A tyrosine at the end of a helix, flanked by an aspartate and a phenylalanine, marked a largely helical site on the bacterial toxin HicA. Variants of a 119-residue nanobody against this site were each compared with the parent sequence, meaning the best design up to that point. All structures and binding effects were computed, and none was measured experimentally.

Target sequence: MKANPAGIKYAELCKVCDDYFGKPTQKSTSHRRYKTPWPGDPRVNIQNKNRMAKPYQVKQVLKAIQLLAGG

Starting nanobody: QVQLQESGGGLVQAGGSLRLSCAASERSLSDYLLGWYRQAPGKEREFVATILEHDMIAYADSVKGRFTISRDNAKNTVYLQMNSLKPEDTAVYYCAAYSRRGGESYNYWGQGTQVTVSS

In silico complex, binder last:
């Protein structure tokens, strides 16, 4: 747990998204969608893949958080 | 309040390396989104690298494989290791910290450090 070069757990990404974007607008056991203050991309959609987050969605979430910080 | 101070900038020849540091005052950075941005003359500020809790890391495509972001929470410091530098990397580099707490957003920027890469 000290190093995480391979990936991020889905539960960890959910907590990050909840903190930064609030409650999801769509939620199931396998995926969540969050509202952003801008139209279009980056969108904040995350999916559970064997308890792990998908790498490209982690990147999208980080880009979205950067837009919150920039705006 | 968080105050950020960058250091480690300077002049370097193409192909060289520099390590930027950003130290924060008074607060732990462990739950902040930390990032490096840069702005070249006449250009818009652009994203370089970011690190968030759980070591969620992202890079701009232009720096992947050459730059590495890291942090030392005990020293309250974030780093940018820049290798294989190119003249196109010349810019003022800014450290930024962003956090959301209780529905409130907190956004802090350092003053910038100049990086100049000569051919």
């Amino acid at each position: 747990m000290k190093a995480n070069p391979a990936g991020i757990k889905y539960a960890e990404l959910c907590k990050v998204c909840d903190d930064y974007f609030g409650k999801p607008t769509q939620k199931s056991t396998s995926h969540r969608r969050y509202k952003t203050p801008w139209p279009g991309d980056p969108r904040v959609n995350i999916q559970n893949k064997n308890r792990m987050a998908k790498p490209y969605q982690v990147k999208q979430v980080l880009k979205a958080i950067q837009l919150l910080a920039g705006g | 309040q968080v105050q950020l101070q960058e250091s480690g900038g300077g002049l370097v020849q193409a192909g060289g390396s520099l390590r930027l540091s950003c130290a924060a005052s008074e607060r732990s950075l462990s739950d902040y989104l930390l990032g490096w941005y840069r702005q070249a003359p006449g250009k818009e500020r652009e994203f370089v690298a970011t690190i968030l809790e759980h070591d969620m890391i992202a890079y701009a495509d232009s720096v992947k494989g050459r730059f590495t972001i890291s942090r030392d929470n005990a020293k309250n410091t974030v780093y940018l290791q820049m290798n294989s530098l190119k003249p196109e990397d010349t810019a003022v580099y800014y450290c930024a910290a962003y956090s959301r707490r209780g529905g409130e957003s907190y956004n802090y920027w350092g003053q910038g450090t100049q990086v100049t890469v000569s051919s």

Residues are numbered sequentially along each chain, not by an antibody scheme, making that tyrosine target Tyr20.

## Variant 1: position 107

The CDR3 change p.Asn107Asp was expected to reduce affinity and was not kept. Binder Asn107 had hydrogen-bonded to the backbone of target Ala69, whereas the variant could not be placed reliably. Aspartate lacks the amide's hydrogen-bond donor, a possible reason.

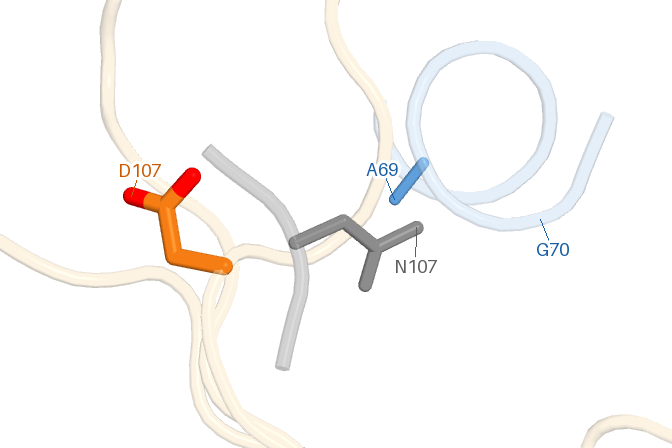
The change p.Asn107Asp beside target Ala69 and Gly70, with the old side chain gray, the new one orange and the target blue. These views use one predicted model apiece and draw its polar contacts as dashes; some don't hold up in repeat predictions, and the text doesn't count them.

## Variant 2: all three CDRs

With p.Asp31Glu/p.Leu52Ile/p.Asp55Tyr/p.Arg100Phe, predicted binding was weaker, and the parent sequence stood. Binder Leu52 had rested against target Val16, Tyr20 and Leu62, and binder Arg100 had hydrogen-bonded to the Tyr20 backbone; both aspartates were peripheral. No dependable complex emerged, and no single change could be blamed.

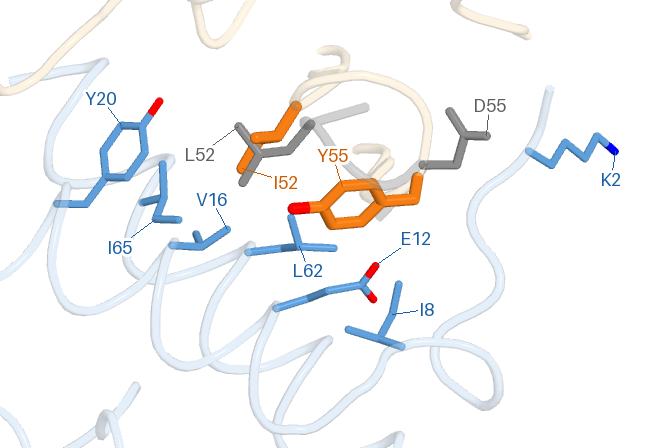
The changes p.Leu52Ile/p.Asp55Tyr near target Ile8, Val16, Tyr20 and Leu62.

## Variant 3: position 56

For p.Met56Phe in CDR2, predicted binding was reduced, so methionine stayed. It had occupied a hydrophobic patch formed by target Ile8, Leu13, Val16, Val58 and Leu62. A rigid ring may fit there less readily than a flexible chain, although the variant's geometry was uncertain.

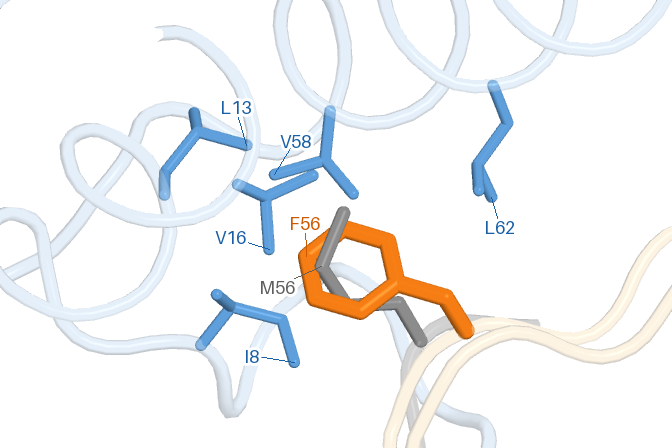
The change p.Met56Phe among target Ile8, Leu13, Val16, Val58 and Leu62.

## Variant 4: position 98

The CDR3 change p.Tyr98Ala weakened predicted binding and was dropped. The binder's ring had lain against target Tyr20, Ile65, Leu68 and Ala69. A methyl group probably could not cover that surface, and no reliable arrangement was found.

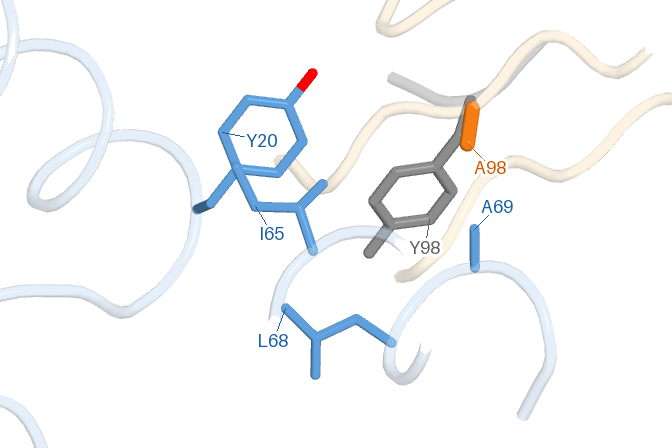
The change p.Tyr98Ala with target Tyr20, Ile65, Leu68 and Ala69.

## Variant 5: position 58

The CDR2 change p.Ala58Ser was expected to enhance affinity greatly and entered the parent sequence. Alanine and serine both touched target Leu62, so the contacts did not explain the gain.

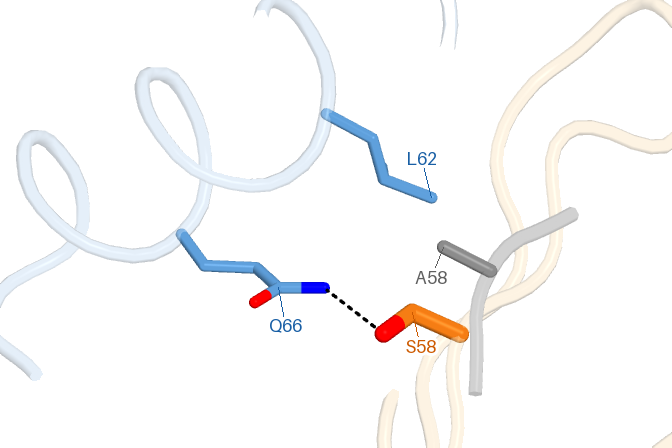
The change p.Ala58Ser beside target Leu62 and Gln66.

## Variant 6: position 54

With p.His54Phe in CDR2, predicted binding was improved, and this change was also retained. Histidine had met only target Glu12, whereas phenylalanine reached Lys15 and Val16 as well, suggesting better nonpolar coverage of that helix. Nearby, binder Glu53 exchanged its contact with target Val16 for a salt bridge to Lys15. The backbone of binder Tyr98 also gained a hydrogen bond to target Tyr20.

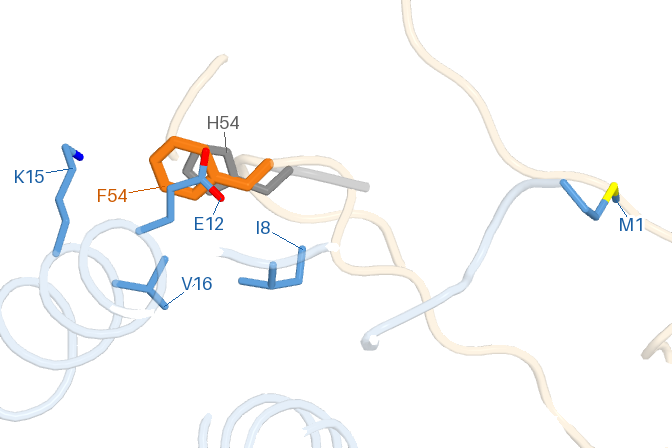
The change p.His54Phe near target Glu12, Lys15 and Val16.

## Variant 7: CDR2 and CDR3

The combination p.Leu52Gly/p.Glu53Ser/p.Ile57Val/p.Arg100Gly made predicted binding much weaker and was set aside. It shortened or removed side chains that had engaged target Ala3, Lys15, Tyr20 and Leu62. Loss of packing and of the salt bridge was a plausible cause, but the new complex was too uncertain to interpret.

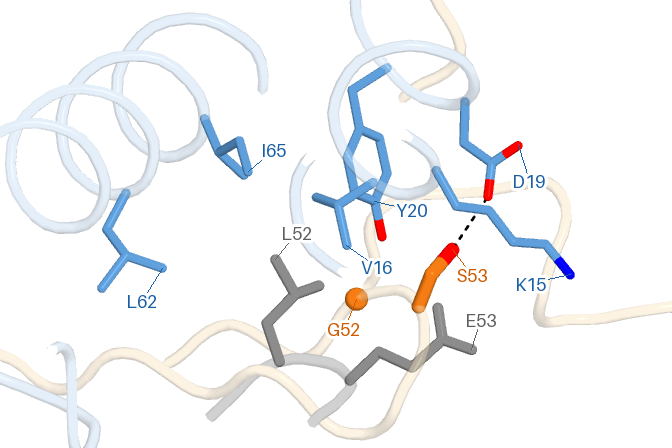
The changes p.Leu52Gly/p.Glu53Ser with target Lys15, Asp19, Tyr20 and Leu62.

## Variant 8: positions 32, 53, 58 and 98

For p.Tyr32Phe/p.Glu53Asp/p.Ser58Lys/p.Tyr98Leu, predicted binding was sharply reduced, leaving the parent sequence in place. The changes affected the binder's salt bridge to target Lys15, its small side chain against Leu62 and its ring across Tyr20, Ile65, Leu68 and Ala69. Any might have mattered, and the variant had no trustworthy placement.

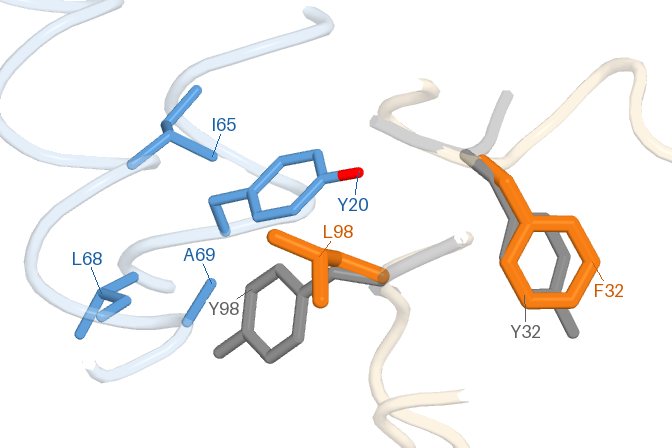
The changes p.Tyr32Phe/p.Tyr98Leu, laid onto the earlier design's pose, near target Tyr20, Ile65, Leu68 and Ala69.

## Variant 9: positions 32, 58, 59 and 107

With p.Tyr32Arg/p.Ser58Ala/p.Tyr59Ile/p.Asn107Leu, predicted binding was stronger, and all four changes were carried forward. Binder Tyr32 had only grazed target Tyr20, but Arg32 formed a salt bridge with target Asp19. The restored binder Ala58 touched target Met1 as well as Leu62, while position 59 remained marginal. Binder Leu107 leaned on target Ala69 in place of the earlier hydrogen bond.

CDR1 contacts also shifted: binder Leu34 met target Tyr20, Ile65 and Leu68, binder Leu33 left Ile65 and Gln66, and the backbone of binder Asp31 lost a hydrogen bond to Tyr20. The charge pair and repacking may both have helped, but no change was isolated.

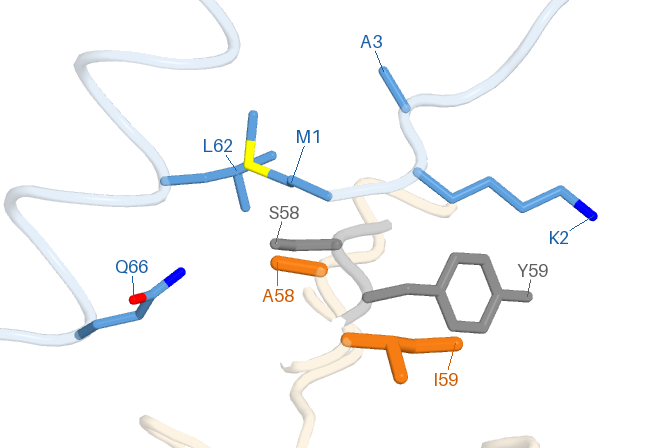
The changes p.Ser58Ala/p.Tyr59Ile beside target Met1, Lys2 and Leu62.

## Variant 10: four CDR2 positions

The set p.Leu52Thr/p.Phe54Tyr/p.Ile57Thr/p.Ala58Asp was expected to reduce affinity substantially and was not adopted. Each change added polarity to a binder surface that had faced target Met1, Val16, Leu62 and Ile65, among others. Burying polar groups there may have been costly, though no reliable structure was available to confirm it.

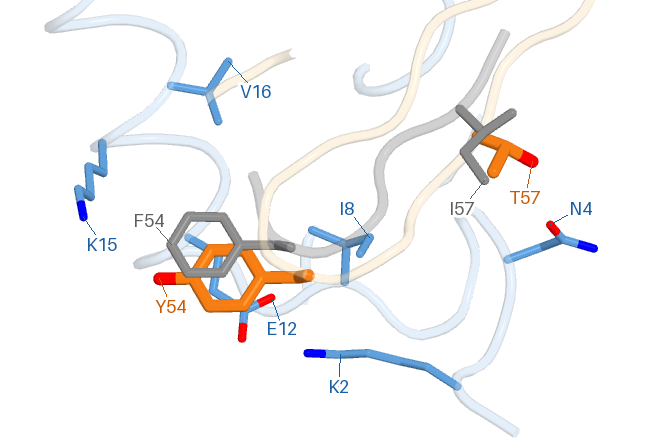
The changes p.Phe54Tyr/p.Ile57Thr near target Lys2, Glu12, Lys15 and Val16.

## Variant 11: CDR1 and CDR2

With p.Leu34Phe/p.Leu52Ser/p.Glu53His/p.Met56Tyr, predicted binding was far weaker, and the parent sequence was retained. Both binder leucines had contacted target Tyr20 and Ile65, the glutamate had paired with Lys15, and the methionine had covered the patch around Leu13. The variant's placement was unresolved, and the effects could not be separated.

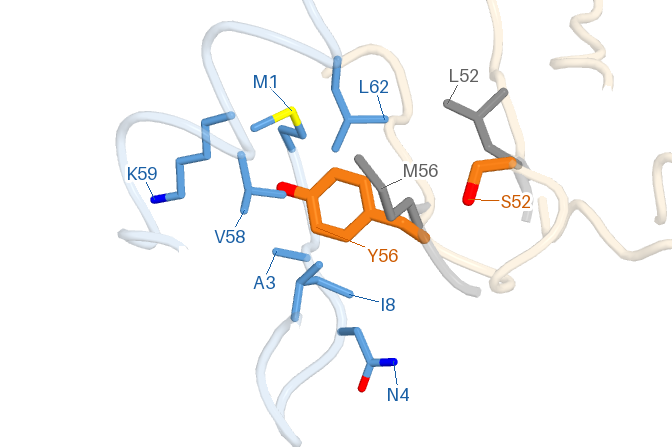
The changes p.Leu52Ser/p.Met56Tyr, laid onto the earlier design's pose, with target Ile8, Val58 and Leu62.

## Variant 12: position 54

The reversion p.Phe54His reduced predicted binding and was discarded. Histidine kept the contact with target Glu12 but gave up Lys15 and Val16. This mirrored variant 6 in a different background, supporting the value of phenylalanine's broader contact.

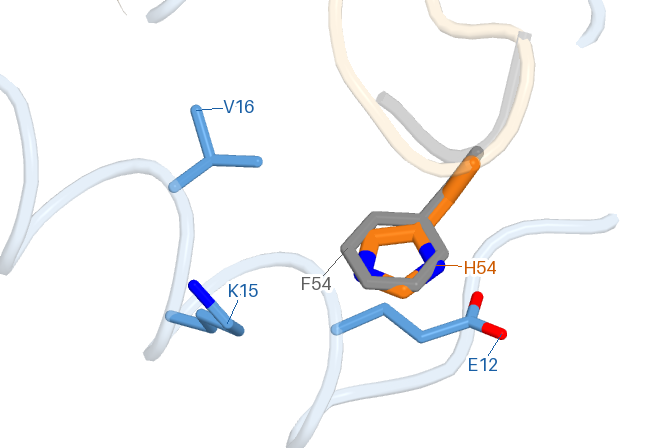
The change p.Phe54His beside target Glu12, Lys15 and Val16.

## Variant 13: position 100

After p.Arg100Leu in CDR3, predicted binding was essentially unchanged, and arginine remained. It had lain along target Tyr20, Phe21 and Gly22, whereas leucine reached only Phe21; binder Met56 meanwhile gained contact with target Val58. The charge and reach of this arginine thus appeared dispensable.

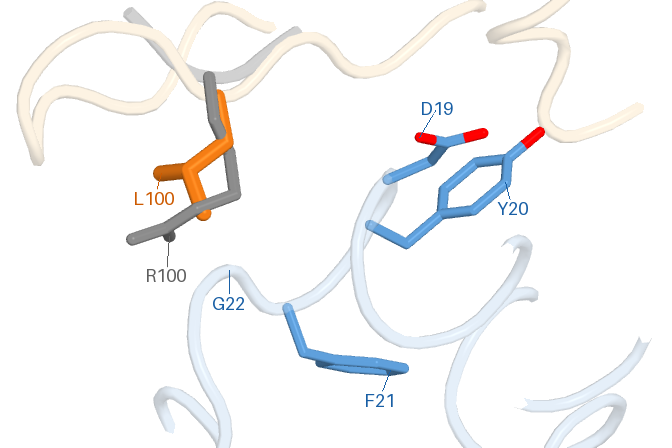
The change p.Arg100Leu near target Tyr20, Phe21 and Gly22.

## Variant 14: position 52

The CDR2 change p.Leu52Phe was expected to reduce affinity greatly and was rejected. Like leucine, the ring touched target Tyr20, Leu62 and Ile65, and binder Tyr98 gained contact with Tyr20. However, binder Leu34 lost target Ile65 and Leu68, and binder Met56 lost target Leu13. The extra bulk may have preserved local contacts at its neighbours' expense.

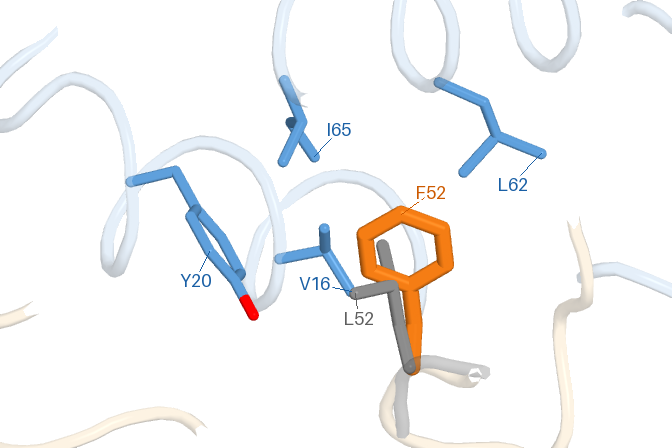
The change p.Leu52Phe among target Val16, Tyr20, Leu62 and Ile65.

## Variant 15: position 54

For p.Phe54Arg, predicted binding was much weaker, so phenylalanine stayed. Arginine found no stable partner to replace the ring's contacts with target Glu12, Lys15 and Val16, and binder Met56 lost target Leu13. Despite the nearby glutamate, the position seemed to favor nonpolar packing over positive charge.

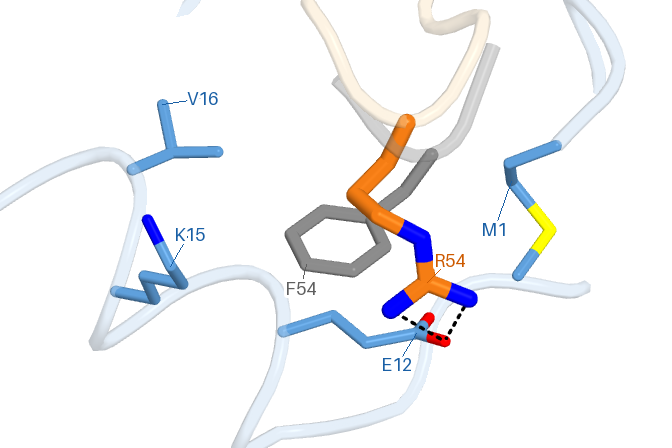
The change p.Phe54Arg with target Met1, Glu12, Lys15 and Val16.

## Variant 16: position 58

With p.Ala58Asn, predicted binding was reduced, and alanine was kept. Asparagine still touched target Leu62 and hydrogen-bonded to Gln66 but lost Met1, while binder Tyr98 gained contact with target Tyr20. The new bond perhaps failed to repay the cost of accommodating and desolvating a larger polar group.

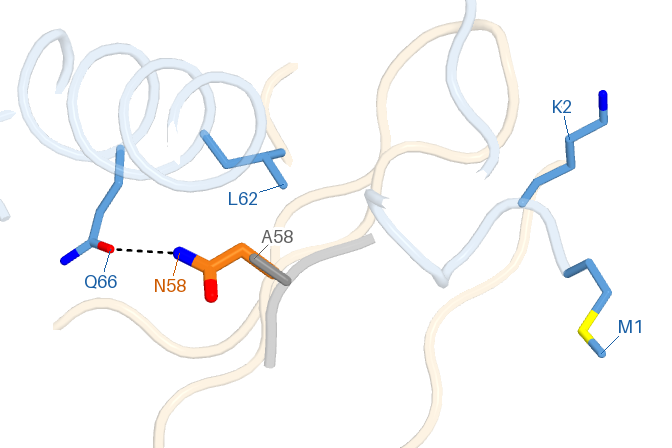
The change p.Ala58Asn beside target Met1, Leu62 and Gln66.

## Variant 17: position 56

The change p.Met56Val weakened predicted binding and was not retained. Valine held target Ile8 and Leu62 but lost Leu13 and Val16, although binder Glu53 added packing against target Lys15. The short, branched side chain probably lacked methionine's reach.

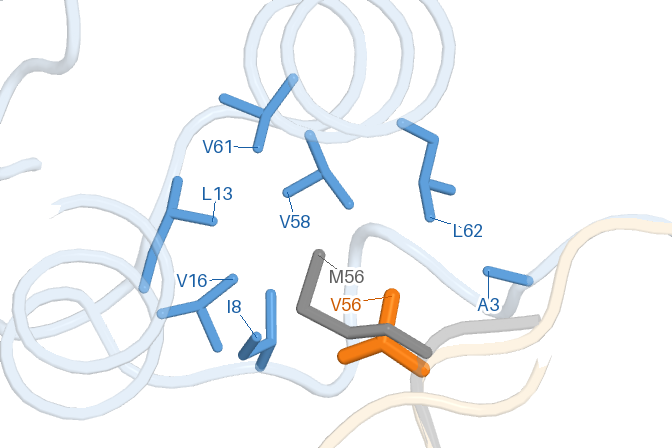
The change p.Met56Val among target Ile8, Leu13, Val16 and Leu62.

## The resulting interface

Variant 9 ranked best overall, with predicted binding far stronger than that of the starting nanobody and a confidently modelled interface. It differed from the start by p.Tyr32Arg/p.His54Phe/p.Tyr59Ile/p.Asn107Leu.

Final nanobody: QVQLQESGGGLVQAGGSLRLSCAASERSLSDRLLGWYRQAPGKEREFVATILEFDMIAIADSVKGRFTISRDNAKNTVYLQMNSLKPEDTAVYYCAAYSRRGGESYLYWGQGTQVTVSS

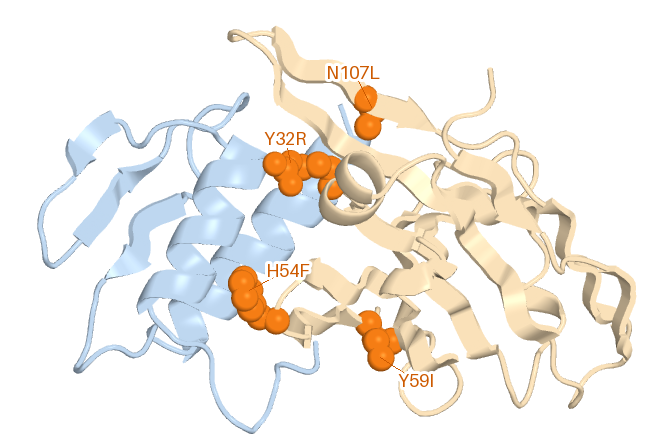
The final complex, with HicA pale blue, the nanobody pale orange and side chains that differ from the start shown as orange spheres.

The predictions favored a closely fitted, nonpolar CDR2 against the HicA helices. Single changes supported leucine at binder position 52 against target Tyr20, Leu62 and Ile65, phenylalanine at 54 across target Glu12, Lys15 and Val16, and flexible methionine at 56 reaching target Leu13. Binder position 58 suited a small residue: serine was preferred in the direct comparison, although the best design carried alanine.

Around this core, binder Arg32 and Glu53 paired with target Asp19 and Lys15, respectively, while binder Leu34, Tyr98 and Leu107 covered the surface near target Leu68 and Ala69. Of these residues, only Tyr98 was tested alone. The predictions argued against a ring at binder position 52 or 56, truncation at 56 or 98, histidine or arginine at 54, a larger polar residue at 58 and aspartate at 107.